# Design review: a minibinder for human methyl-CpG-binding domain protein 3

An arginine in a loop of human methyl-CpG-binding domain protein 3 is the most distinctive residue of this site, with six side chains of the starting 88-residue helical minibinder gathered around it. All structures and binding outcomes here come from computation, not measurement.

Target sequence: GSMERKRWECPALPQGWEREEVPRRSGLSAGHRDVFYYSPSGKKFRSKPQLARYLGGSMDLSTFDFRTGKMLM

Starting binder: SAEEEREIEDLLHAGLSILRDGEKEGEAAGRREFKEFFRDYASDPERARIASRVTDELMRKFAEVSPEFARYLPEIRRLIEEVRREMQ

That arginine is the target's R46, and binder helices 1 and 2 both reach it. Helix 1 also pairs acidic side chains with target R24, K44 and R67, helix 2 meets target S47, P49 and R53, and helix 4 rests against target G27 and L28. Each variant mutates the incumbent, the best binder so far, and is compared with it.

1. S17A+I18V trims two helix 1 residues: S17 hydrogen-bonds to target R46, and I18 packs against it. The variant is expected to be a weaker binder, and no reliable pose emerges. Losing both a hydroxyl and a methyl group may loosen the hold on the arginine, though their effects cannot be separated.

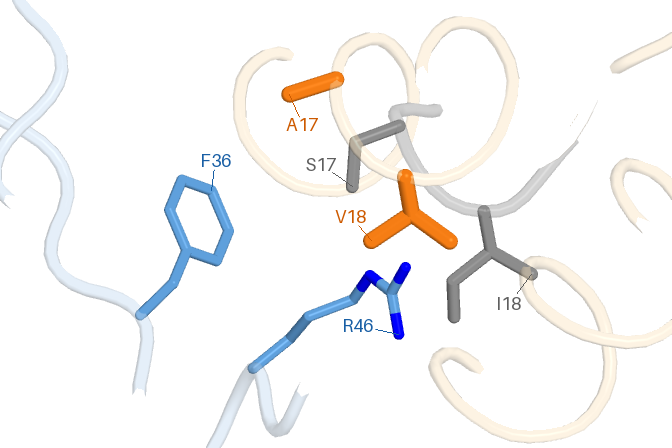
S17A+I18V near target F36 and R46, with old side chains gray, new ones orange and target residues blue. Only one of the repeated predictions is pictured each time, with dashes for its possible hydrogen bonds; the description keeps to bonds found in a majority of the models.

2. H13D puts an acid where the binder's histidine lies against target R24. The mutation is predicted to be damaging. Its contacts are uncertain, but a short carboxylate may be a poor substitute for the ring's packing surface, despite complementing the arginine's charge.

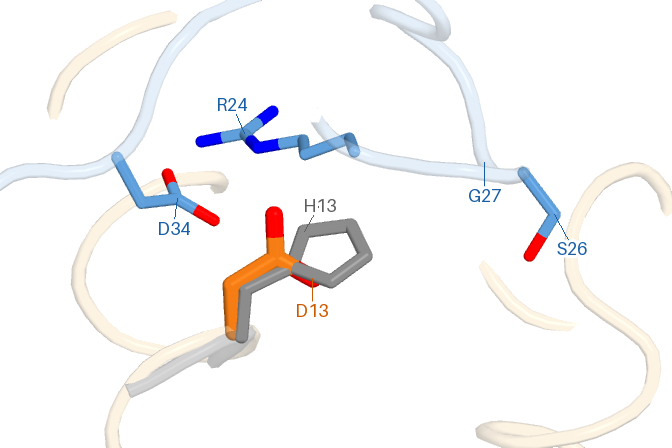
H13D beside target R24, S26, G27 and D34.

3. D21E lengthens the helix 1 acid that bridges target K44 and R46. Weaker binding is expected, and the binder cannot be placed with confidence. Since the charge is unchanged, aspartate's shorter reach probably matters.

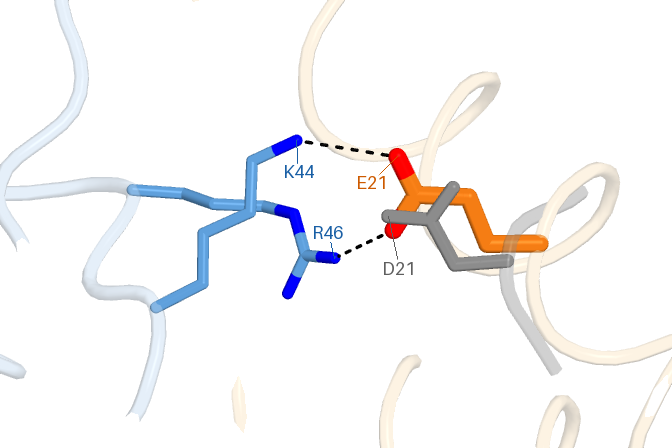
D21E with target K44 and R46.

4. I18K+E36K replaces a residue packed against target R46 and a helix 2 acid paired with target R53. Together they are predicted to be damaging. No dependable pose results, although repulsion between the lysines and these arginines is plausible.

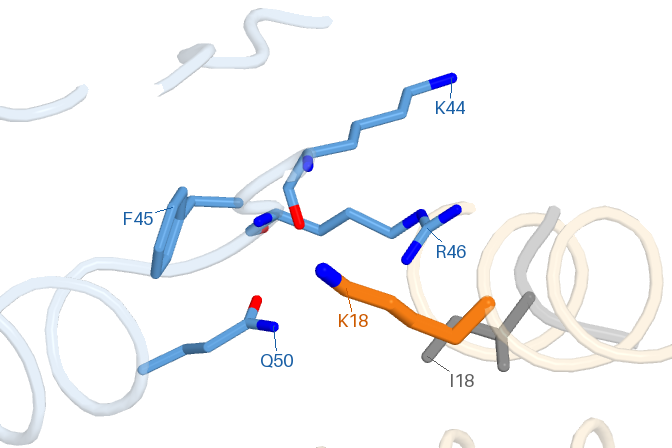
I18K, overlaid on the incumbent's pose, near target K44, F45, R46 and Q50.

5. E9D+E33M alters two binder acids. E9 pairs with target R24 and hydrogen-bonds to the target's L28–S29 loop segment, while E33 pairs with target R46. A weaker binder is expected, with its contacts unresolved. Removing a charge beside R46 could be responsible, as could the shorter reach at position 9.

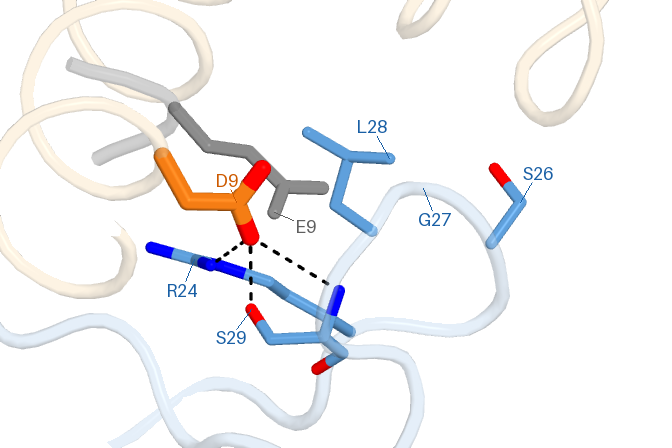
E9D near target R24 and the S26–S29 loop.

6. S66I changes a binder loop serine that only grazes target S26. It is predicted to be damaging and leaves the pose uncertain. So faint an original contact does not explain the result.

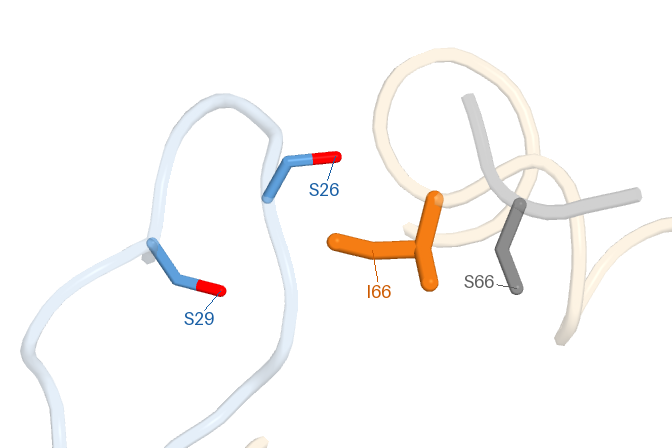
S66I with target S26 and S29.

7. In D10E+F62R, the binder's aspartate bridges target R24 and R67 close to target D34, and its helix 4 phenylalanine lies on target L28. This variant is expected to bind more weakly. Without a trustworthy pose, altered salt-bridge geometry and lost nonpolar packing both remain possible causes.

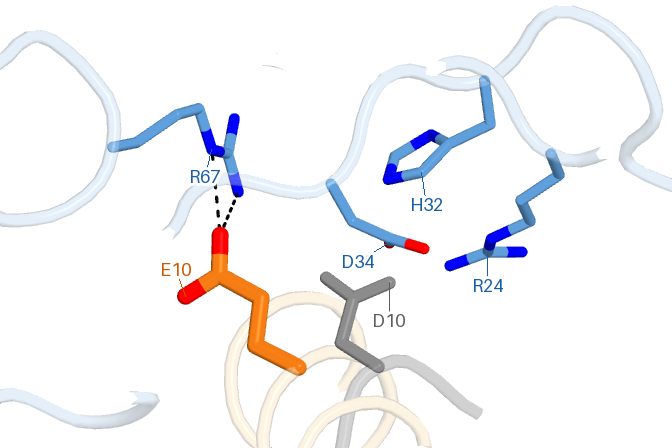
D10E among target R24, H32, D34 and R67.

8. A14D adds a charge where a small helix 1 side chain sits against target R46. The prediction is that it is damaging, with no settled placement. There may be too little room for a carboxylate, even beside an arginine.

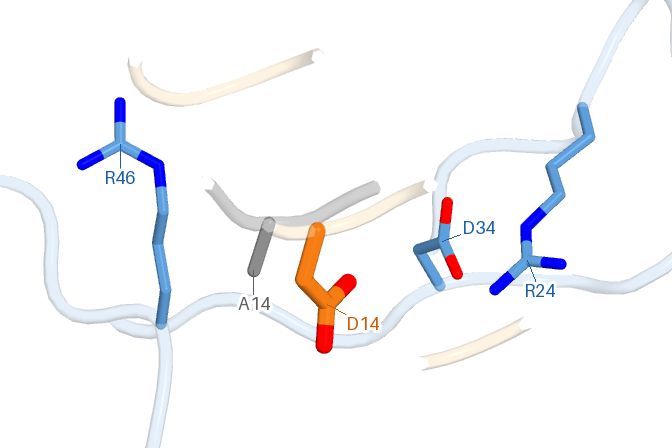
A14D near target R24, D34 and R46.

9. S17L+I18V enlarges the serine that hydrogen-bonds to target R46 and shortens the isoleucine packed beside it. The pair is expected to make a weaker binder, and its contacts cannot be assigned. As in variant 1, the missing hydroxyl is a candidate, but so is the shared I18V.

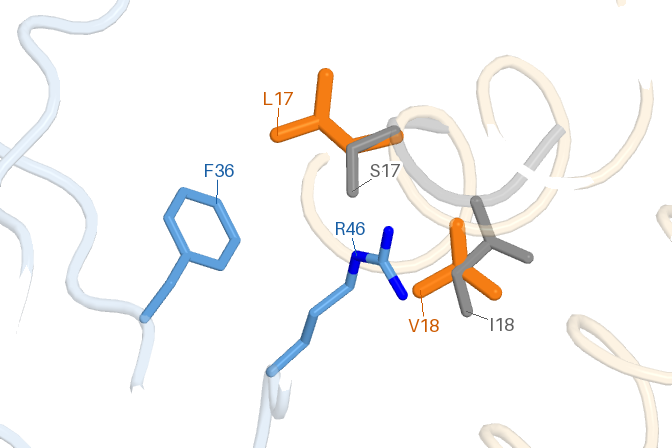
S17L+I18V, overlaid on the incumbent's pose, with target F36 and R46.

10. D10L+R20L puts leucines in place of the acid bridging target R24 and R67 and a helix 1 arginine with no lasting target contact. The combination is predicted to be damaging. The pose is unclear, but leucine cannot form salt bridges, which may account for the loss.

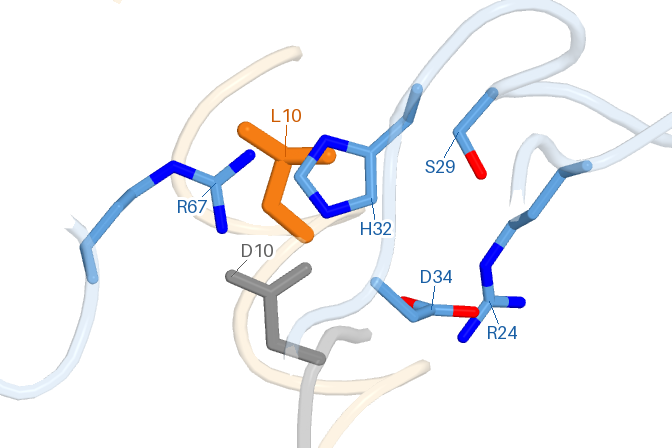
D10L among target R24, S29, H32, D34 and R67.

11. E68D shortens a helix 5 acid that makes no consistent contact with the target. It is predicted to be tolerated, leaving binding about the same, and the starting design remains the incumbent. D68 forms a salt bridge with target R25, perhaps too exposed to water to add much.

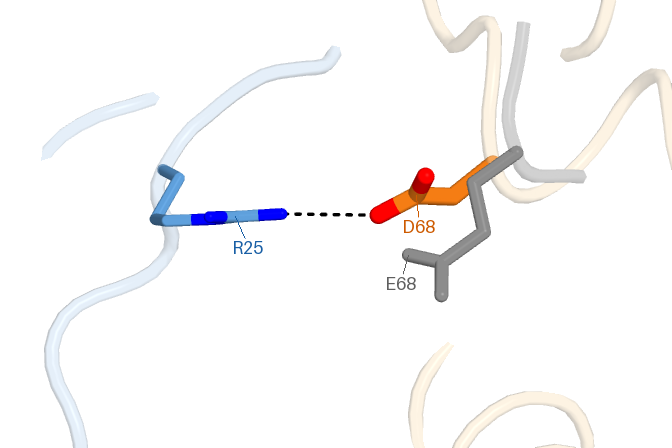
E68D beside target R25.

12. D40T replaces a helix 2 acid that rests on target P49 and pairs with target R53. The variant is expected to be a much stronger binder and becomes the incumbent. T40 keeps the proline contact and hydrogen-bonds to R53, while binder S17 gains packing against target F36. Threonine probably suits this spot by offering both a methyl group for the proline and a hydroxyl for the arginine.

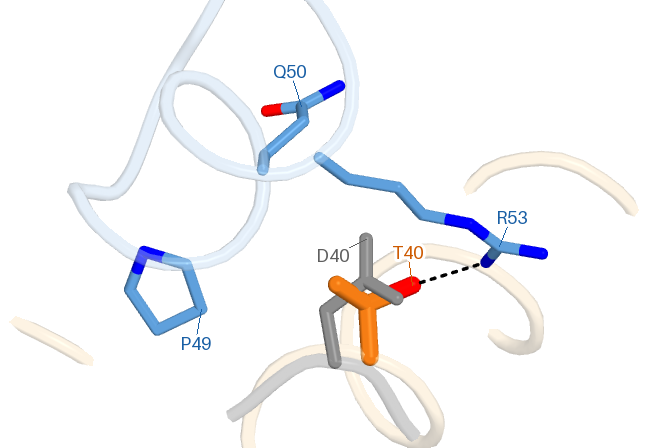
D40T with target P49, Q50 and R53.

13. S17N substitutes an amide for the serine that now touches target F36 and hydrogen-bonds to target R46. This is predicted to be severely damaging, and no credible pose is found. Asparagine can also hydrogen-bond, so serine's small size and geometry seem to matter.

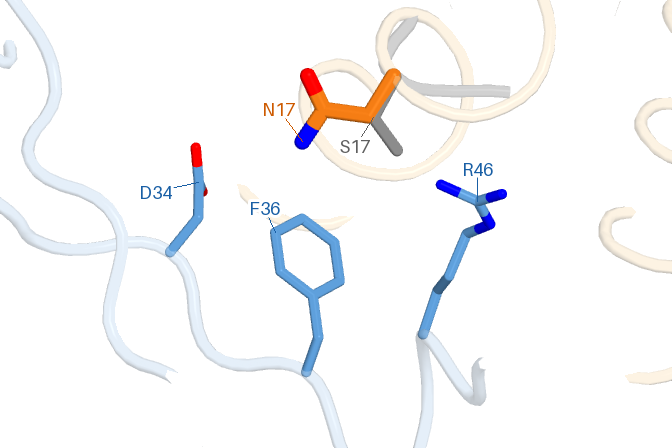
S17N, overlaid on the incumbent's pose, near target D34, F36 and R46.

14. H13R+T40D changes the histidine packed against target R24 and D34, along with the threonine contacting target P49 and R53. A much weaker binder is expected. R13 keeps the packing, pairs with D34 and hydrogen-bonds to the backbone of target S26, but brings positive charge close to R24. D40 regains its salt bridge without the proline contact. Undoing D40T probably contributes, so the effect of R13 alone is unknown.

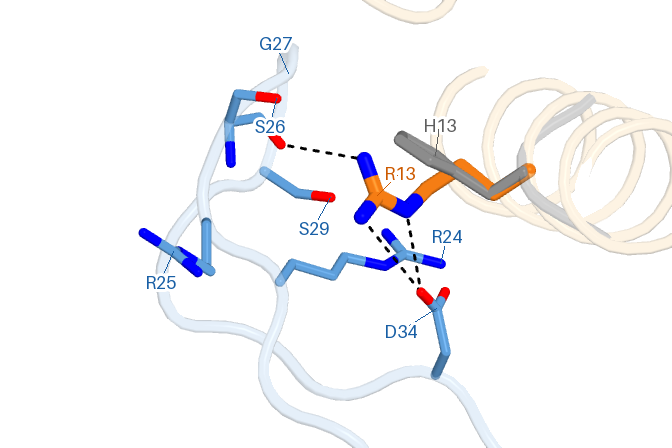
H13R among target R24, S26, S29 and D34.

15. E9A+S66N removes the acid that pairs with target R24 and hydrogen-bonds to target S29, and changes a loop serine that has no stable target contact. The pair is predicted to be advantageous, and both mutations are carried forward. A9 only brushes R24, N66 hydrogen-bonds to S29, and binder D10 no longer sits close to the like charge of target D34. The new hydrogen bond or the reduced repulsion may help, but neither mutation can be credited alone.

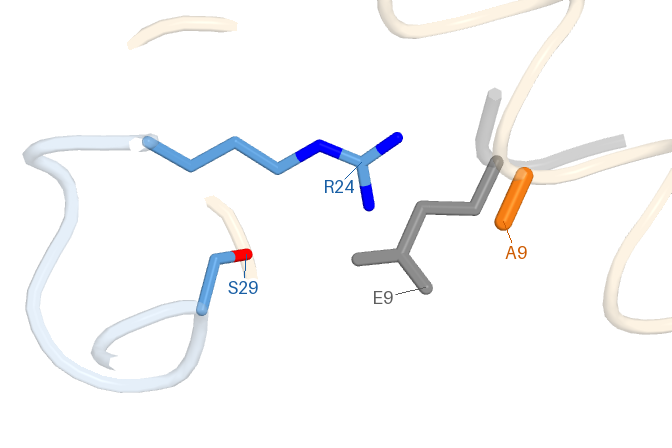
E9A with target R24 and S29.

16. G15L adds a side chain at a helix 1 position that does not steadily touch the target. Expected to be a stronger binder, this variant takes over as incumbent. L15 makes no persistent target contact either, although binder F37 gains packing against target Q50. The benefit is probably indirect: leucine favors a helix more than glycine does and may improve the binder's internal packing.

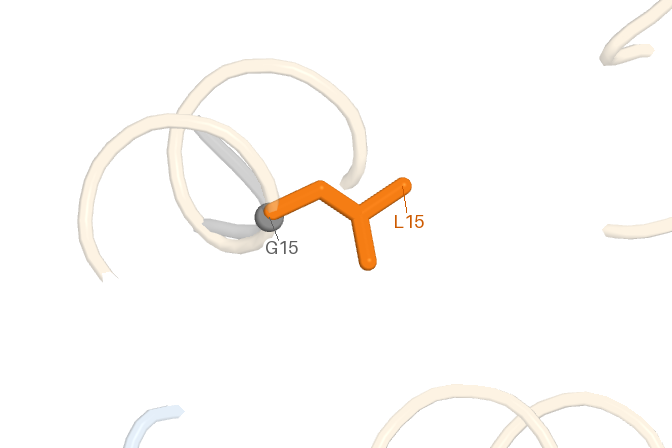
G15L, with no target residue close enough to be drawn.

17. H13D+A14D introduces adjacent acids. Binder H13 lies against target R24 and S29 and hydrogen-bonds to the latter, while A14 just reaches target R46. The pair is predicted to be highly damaging, with no clear bound arrangement. Each was unfavorable alone, and together they may also crowd negative charge near binder D10.

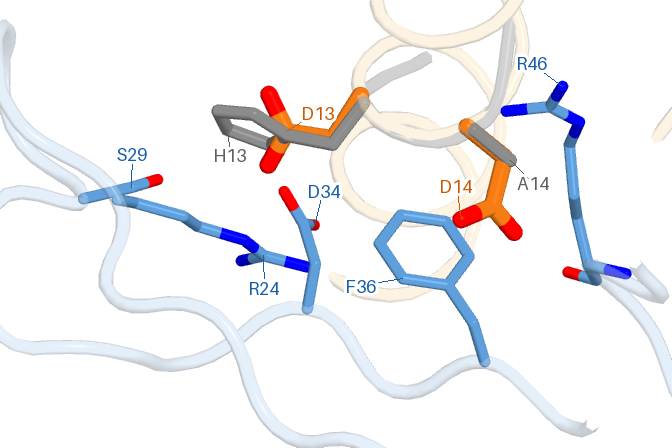
H13D+A14D, overlaid on the incumbent's pose, near target R24, S29, D34 and R46.

18. F37R replaces the helix 2 ring that packs against target R46, S47 and Q50. The result is expected to be a far weaker binder. Its pose is undetermined, but it likely gives up broad aromatic packing while placing a positive charge beside R46.

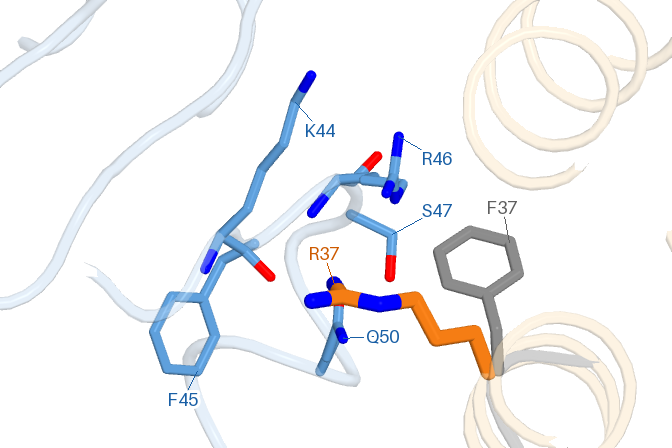
F37R, overlaid on the incumbent's pose, near target R46, S47 and Q50.

The best design overall is variant 16, which carries E9A+G15L+D40T+S66N. It is expected to be a much stronger binder than the starting design, and its interface is modelled with confidence.

Final binder: SAEEEREIADLLHALLSILRDGEKEGEAAGRREFKEFFRTYASDPERARIASRVTDELMRKFAEVNPEFARYLPEIRRLIEEVRREMQ

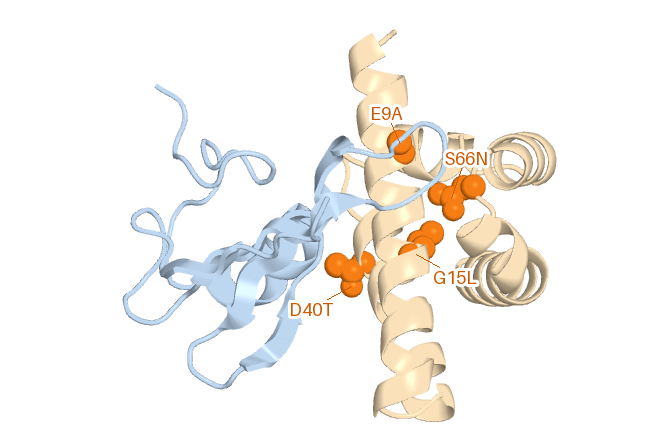
The final complex, with the target pale blue, the binder pale orange and side chains that differ from the start as orange spheres.

The predictions favor a close fit around target R46, built from a small hydroxyl at binder position 17, nonpolar packing from I18 and F37, and acids at 21 and 33, with aspartate preferred at 21. On one flank they favor binder D10 between target R24 and R67, and H13 against target R24 and S29. On the other they favor T40 against target P49 and R53, with binder Y41 on the proline and E36 paired with the arginine. Support for D10, I18, E33 and E36 rests on contacts and paired mutations, and Y41 is untested. Leucine at 15 appears to help from within the binder, while A9 and N66 are supported only as a pair.

The predictions argue against enlarging S17 or D21, placing acids at 13 or 14, putting isoleucine at 66, or bringing positive side chains near target R46. Although the site is rich in positive charge, an added salt bridge does not ensure stronger predicted binding, and side-chain size and shape appear to matter as much as charge.